# Redesigning a minibinder against an Atribacteria tyrosine recombinase

The target is a tyrosine-type recombinase/integrase from Atribacteria bacterium.

Target sequence: MHDLLKACDKTTWEGFRNYLILLVFLDTGIRLSELLSLTMREVNINKRSLLIHGKGGKDREVYMGKTVAKELNRWVKKRGVFPYEDKLFITNQGLGLKKRGLCQIIERLAKKAKIQGVRCSAHTLRHTFATNFIRNGGDVFSLQKLLGHSDIQTCMIYVHMGGKQLQEAQLQFSPVDRMYRW

Starting binder: MERRGALVLAAHIAIVLVEQNGGSEPARRVGRRILRLARREFREIADPDDEDDREDARLFARARRLLQ

This is the structural model for those sequences.
């Protein structure tokens, strides 16, 4: 995942958009279709939340970490205002980004990062993140948060854990915040 | 992180854990346990009519075969 993020040229409008797409996707865990459906009205920077419209009219609120929310606020300003397009993520022509367009972006980024065998999918993005997580000594605390009701015994085979950080469970797990803080 | 996404990410972590430890049986044992826990909950919350959830179900099936 770091290699894909590094492939985004954050000094350009398009590169910063692509960077934000990856950050939001990874930090929130929402579906790619839901990410592409987000509008400007569904972003609440102050709450660090997104309103996600599910199938059958089931809406839900999903939270972001501090890093992603800060960068998303910067994107909202850089995106600009387009009276006829309310999608959060747009092309350089001001139209809502479609799945095919996102797939082309991901494939280009993977080529730039020299990642082989890239398919356009959420799987590729998550696999790349998992690779970095393990290489950086992914800890049992983070894994336990991912699994929720996990069998802690399984996790302890590979990692010693400090139990006290679980008592701060009111804090949401943010893989992006962890990645940037070490 | 939303729960469905976290469970799918955990499946990828299980696969990568085994790959980066040379497919060793200790790593496979841990990976299979992670996968079992994540898959069990994923099946309870997944929408079988959702294309993305069907793709993720196929990931879990592939992961089970890989970690055998």
């Amino acid at each position: 995942m770091h290699d894909l993020l590094k492939a985004c040229d954050k000094t350009t409008w398009e590169g910063f958009r692509n960077y934000l797409i990856l950050l939001v996707f990874l930090d929130t865990g929402i579906r790619l279709s839901e990410l592409l459906s987000l509008t400007m009205r569904e972003v609440n920077i102050n709450k660090r939340s997104l309103l996600i419209h599910g199938k059958g009219g089931k809406d839900r609120e999903v939270y972001m970490g501090k890093t992603v929310a800060k960068e998303l606020n910067r994107w909202v300003k850089k995106r600009g205002v387009f009276p006829y397009e309310d999608k959060l993520f747009i092309t350089n022509q001001g139209l809502g980004l479609k799945k095919r367009g996102l797939c082309q972006i991901i494939e280009r980024l993977a080529k730039k990062a020299k990642i082989q065998g890239v398919r356009c999918s959420a799987h590729t993005l998550r696999h790349t993140f998992a690779t970095n997580f393990i290489r950086n000594g992914g800890d049992v605390f983070s894994l336990q948060k991912l699994l929720g009701h996990s069998d802690i015994q399984t996790c302890m085979i590979y990692v010693h854990m400090g139990g006290k950080q679980l008592q701060e469970a009111q804090l949401q797990f943010s893989p992006v915040d962890r990645m940037y803080r070490w | 992180m939303e729960r469905r996404g976290a469970l799918v990410l955990a499946a990828h972590i299980a696969i990568v854990l085994v790959e980066q430890n040379g497919g060793s049986e200790p790593a496979r044992r841990v990976g299979r346990r992670i996968l079992r826990l994540a898959r069990r909950e994923f099946r309870e919350i997944a929408d079988p009519d959702d294309e993305d959830d069907r793709e993720d179900a196929r990931l879990f099936a592939r992961a089970r075969r890989l970690l055998q």

All structures here are modeled, so every effect on binding is a prediction rather than a measurement.

## L17→Y

The first mutant, L17→Y in the binder's first helix, is predicted to be advantageous and becomes the template, the design that later changes build on. Both side chains pack against the target's I134, so that contact doesn't explain the gain. Elsewhere, binder R4 loses its unfavorable closeness to the target's positive R126, which may help.

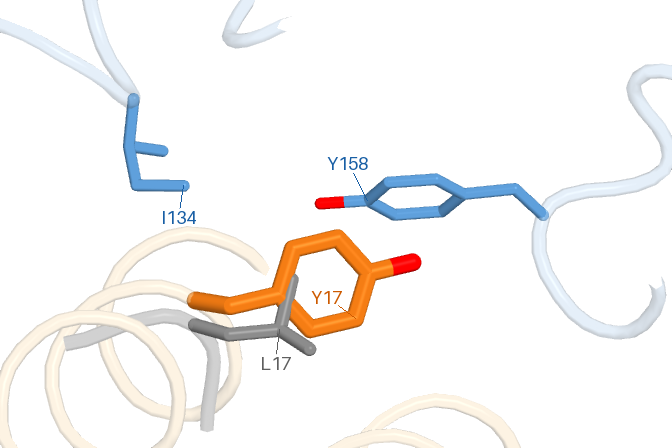
L17→Y near the target's I134 and Y158, with the old side chain in gray, the new one in orange and target residues in blue. The close-ups each come from a single predicted structure, whose polar contacts are dashed; the text follows the consensus of the predictions, so the two can differ.

## V8→W and R33→H

Together, V8→W and R33→H are predicted to be severely damaging. In the template, V8 rests against the target's R126, while R33, in helix 2, hydrogen bonds to the target's Q153. Tryptophan may be too bulky, or histidine too short, but the mutant has no reliable placement to inspect.

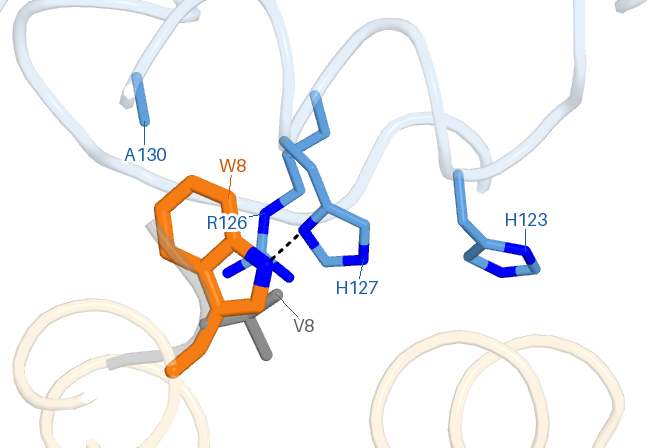
V8→W with the target's H123, R126, H127 and A130.

## V16→A and Y17→L

Pairing V16→A with Y17→L is predicted to be advantageous, giving a new template. V16 touched the target's A130, T131 and I134, while alanine keeps only A130. Binder H12 and E19 gain hydrogen bonds to the target's H127, and I15 packs against it, suggesting that a smaller residue lets the helix settle closer.

The restored leucine still meets the target's I134. Since only V16→A now differs from the start, alanine accounts for the net gain so far.

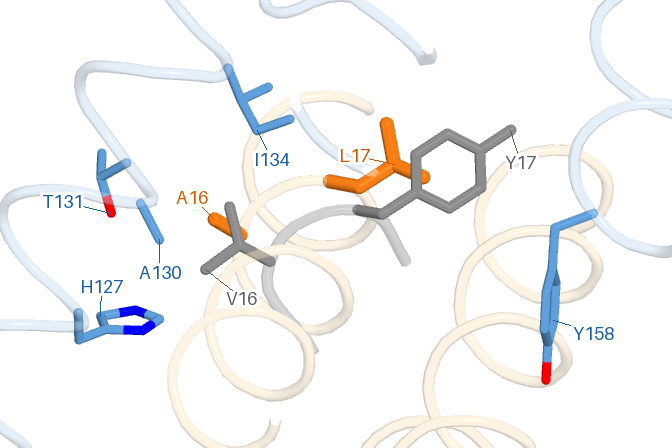
V16→A and Y17→L among the target's H127, A130, T131, I134 and Y158.

## L37→R

L37→R, in helix 2, is predicted to be damaging, so the template stays. Leucine packs against the target's L147 and T154. Arginine keeps L147 and hydrogen bonds to S150, but loses T154, and binder Q20 loses its bond to the target's R135. A charged side chain seems a poor trade at this partly nonpolar spot.

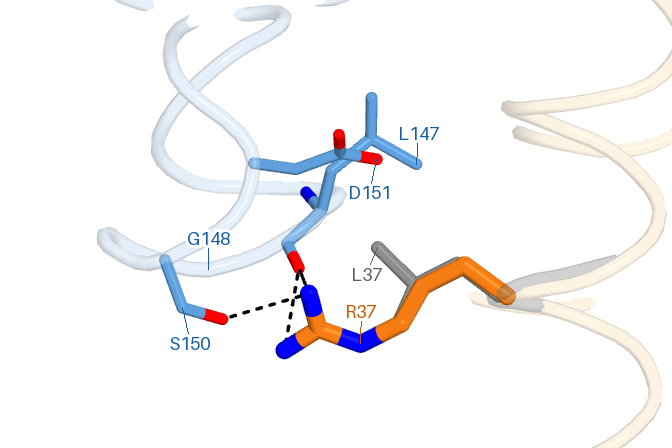
L37→R near the target's L147, S150 and D151, with the old binder overlaid on the new pose.

## V8→A

The prediction for V8→A is heavily damaging, with no dependable binding arrangement. Valine only grazes the target's H123 and R126 in this template, so its contacts don't explain such a large loss.

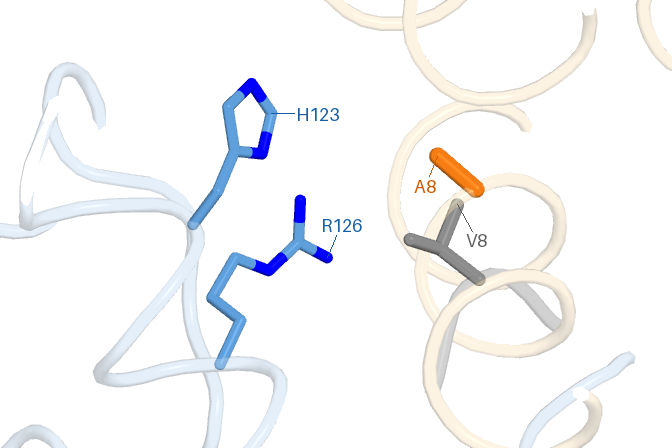
V8→A beside the target's H123 and R126.

## M1→F and L9→R

A mutant with M1→F and L9→R is predicted to be very damaging, and its position on the target is uncertain. M1 lay along the target's D27, T28 and G29, and L9 against its R126, F129 and L146. Putting a positive charge among nonpolar groups and beside another arginine is a plausible problem, though the rigid ring at position 1 could also contribute.

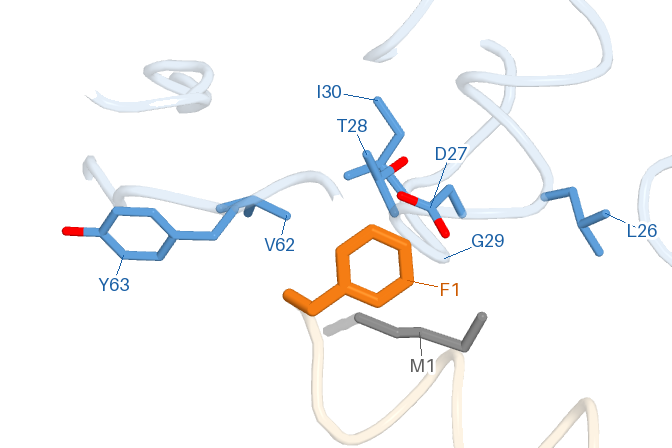
M1→F near the target's D27, T28 and G29, overlaid on the template's pose.

## D53→L

D53→L, in helix 3, is predicted to be strongly damaging. Aspartate forms a salt bridge with the target's R31, which uncharged leucine cannot replace. The mutant finds no convincing fit, suggesting that this charge pair helps anchor the binder.

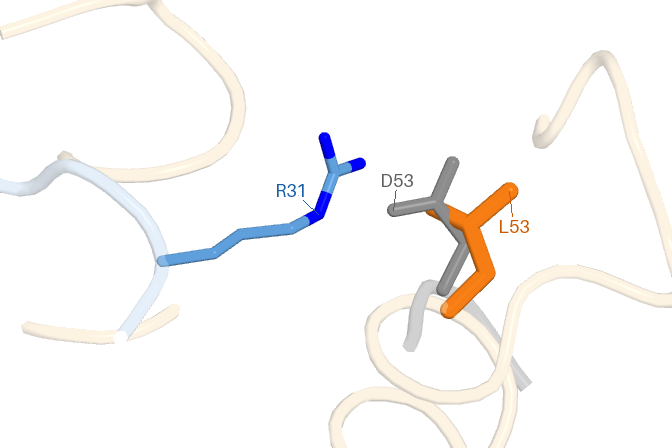
D53→L and the target's R31, overlaid on the template's pose.

## I15→M and E55→D

I15→M with E55→D is predicted to be tolerated, with no clear gain, so neither is kept. Methionine packs against the target's H127 as isoleucine did. At position 55, packing against the target's H123 gives way to hydrogen bonding. Both changes preserve the side chain's general character, which may be why little is lost.

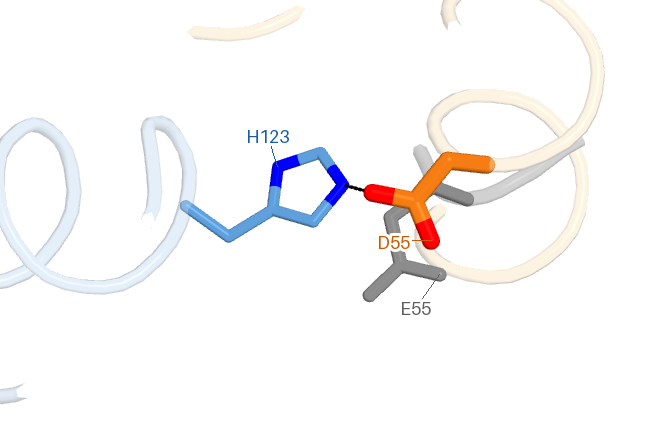
E55→D next to the target's H123.

## A10→G and L59→M

Combining A10→G and L59→M is predicted to be damaging. Alanine's methyl group sits against the target's L147, which glycine hardly reaches, while methionine retains leucine's contact with the target's H123. The binder also shifts. Glycine removes packing and tends to destabilize helices, but its effect isn't separated from methionine's.

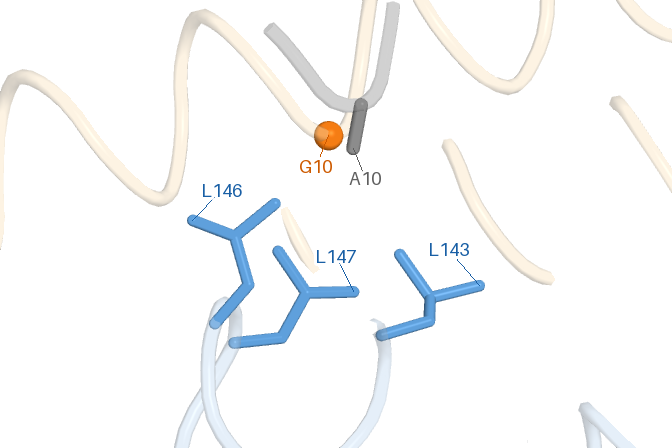
A10→G facing the target's L143, L146 and L147.

## E41→W and D53→E

The pair E41→W and D53→E is predicted to be badly damaging, leaving no trustworthy model of the complex. Tryptophan removes a possible repulsion between E41 and the target's D151, but adds considerable bulk. Glutamate keeps the charge that D53 offered the target's R31, but lengthens its reach. Either could be responsible.

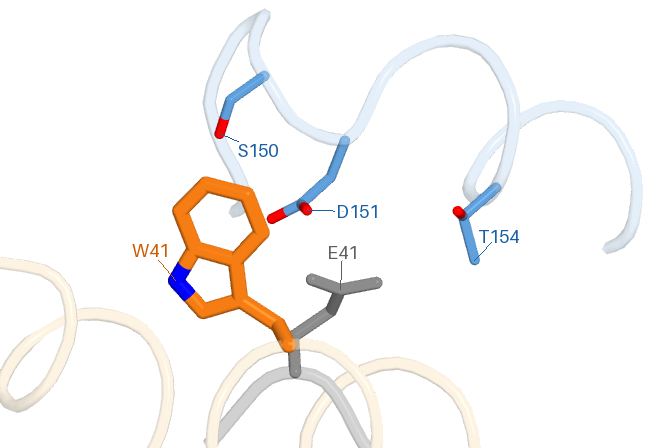
E41→W near the target's S150, D151 and T154, overlaid on the template's pose.

## E41→Y and L59→Q

E41→Y plus L59→Q is predicted to be highly damaging. Again an aromatic ring replaces the acid near the target's D151, while polar glutamine replaces the leucine against its H123. No clear binding mode emerges. Position 41 may dislike large rings, although neither ring has been tried alone.

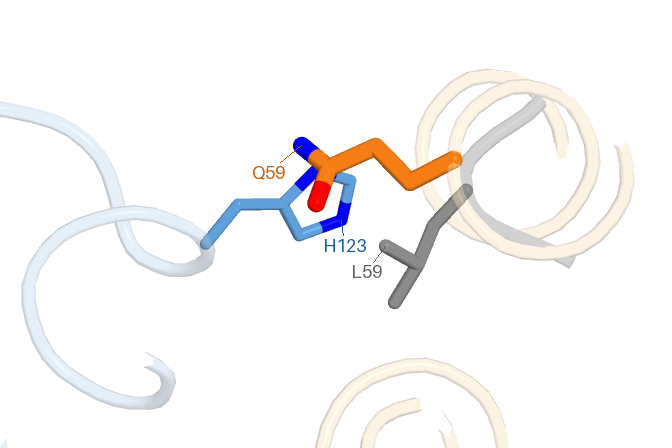
L59→Q by the target's H123, overlaid on the template's pose.

## E2→M and A10→V

Making E2→M and A10→V is predicted to be severely damaging. E2 formed a salt bridge with the target's R60 and a backbone hydrogen bond with its T28, while A10 touched its L147. The mutant docks differently, with both new residues against the target's C155. Losing the charge or crowding the alanine's space could have dislodged it.

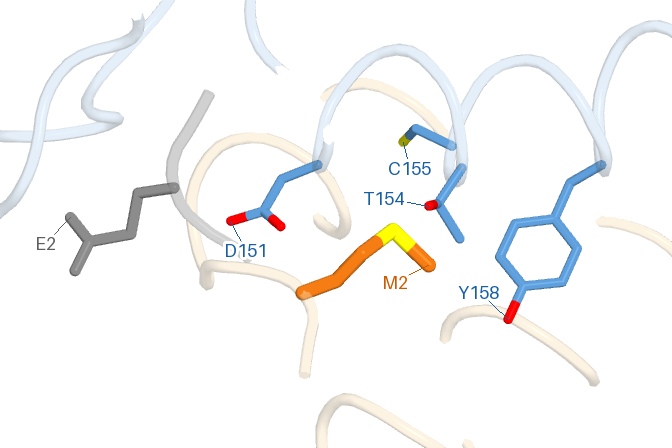
E2→M near the target's D151 and C155, with the old binder overlaid on the new pose.

## I13→T and R40→E

For I13→T with R40→E, the predicted effect is very damaging, and the binder cannot be placed with confidence. I13 fills a nonpolar patch formed by the target's A130, F133 and I134, which smaller, polar threonine probably suits poorly. R40 has no consistent target contact, but reversing its charge could disturb the binder itself.

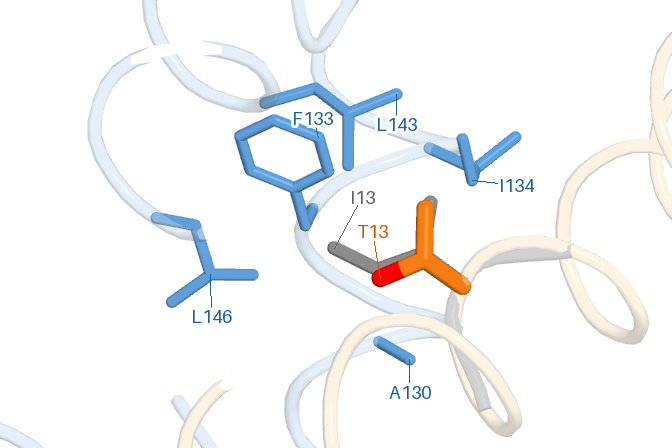
I13→T among the target's A130, F133 and I134, overlaid on the template's pose.

## E2→D

E2→D, in the binder's N-terminal loop, is predicted to be advantageous and joins the template. Aspartate keeps the salt bridge to the target's R60 and the backbone bond to its T28, and now touches its V62. The shorter acid also avoids the target's negative E34, so it probably preserves the attraction while easing a repulsion.

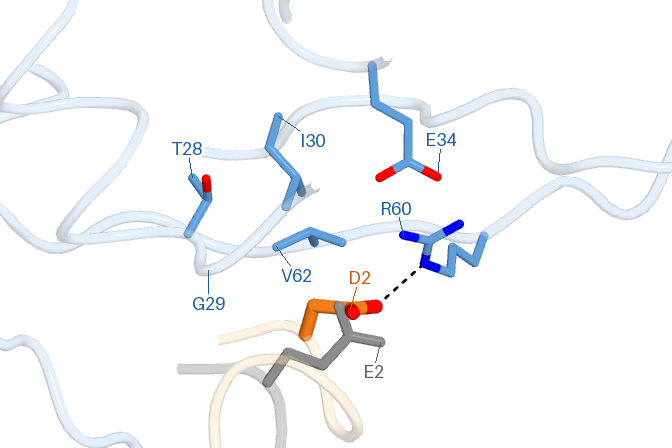
E2→D with the target's T28, E34, R60 and V62.

## L9→Y and V30→P

L9→Y alongside V30→P is predicted to be heavily damaging. Tyrosine keeps the target's F129 and hydrogen bonds to the backbone of its L26, but loses its L146. Proline, which often distorts helices, gives up valine's packing against the target's I157, Y158 and M161. The binder shifts, and its R3 loses hydrogen bonds to the target's L146 and L147 backbone. The new bond apparently cannot offset these losses.

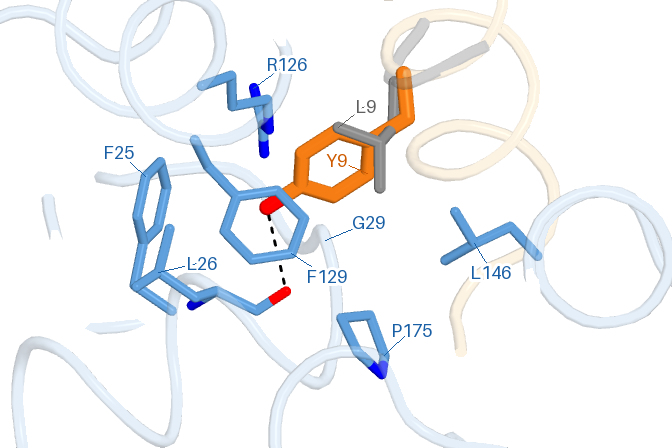
L9→Y near the target's L26, R126, F129 and L146.

## R4→K and P26→S

The mutant carrying R4→K and P26→S is predicted to be advantageous, and both changes enter the template. R4 sat near the target's positive R31 and R126, whereas lysine is close only to R31, which may reduce repulsion. Serine, like proline, just brushes the target's M161, but binder L17 now packs against that methionine. Either change, or both, could supply the gain.

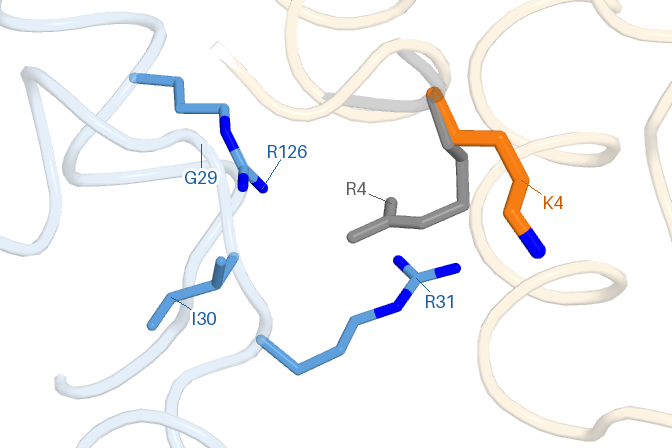
R4→K beside the target's R31 and R126.

## D53→F

D53→F is predicted to be strongly damaging, with no credible docked arrangement. Phenylalanine, like leucine, cannot form a salt bridge with the target's R31, which supports the case for an acid here.

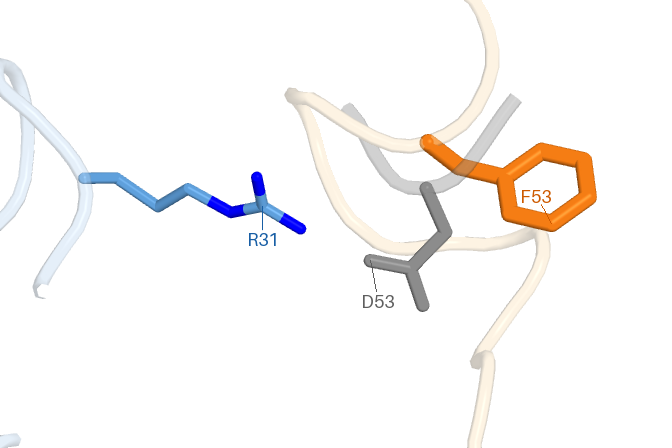
D53→F and the target's R31, overlaid on the template's pose.

## The resulting binder

The best design carries E2→D, R4→K, V16→A and P26→S. It is predicted to be far better than the start, with a confidently modeled interface.

Final binder: MDRKGALVLAAHIAIALVEQNGGSESARRVGRRILRLARREFREIADPDDEDDREDARLFARARRLLQ

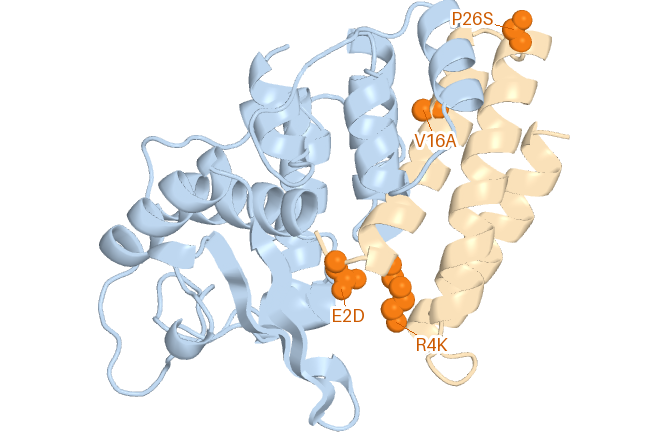
The final complex, with the target in pale blue, the binder in pale orange and side chains that differ from the start as orange spheres.

## What this target wants

The predictions favor a nonpolar center. Binder L9 and I13 cover the target's F129, L146, A130 and F133, with a small alanine at binder position 16. L17 meets the target's I134, Y158 and M161, while helix 2 places V30 against its I157, Y158 and M161, and I34 and L37 against its L147.

Around that center, the models favor well-placed acids: a short one at binder position 2 for the target's R60, and D53 for its R31, joined by binder D52 and D56. Binder H12 hydrogen bonds to the target's H123 and H127, and binder R3 to the backbone of its L146 and L147.

They argue against nonpolar replacements for binder D53, arginine at 37 and alanine at 8. Polar residues at 9 or 13, glycine or valine at 10, proline at 30 and rings at 41 also look risky, though each appears only with another change. Where the binder approaches a like charge on the target, a shorter or slimmer side chain of the same charge is worth trying.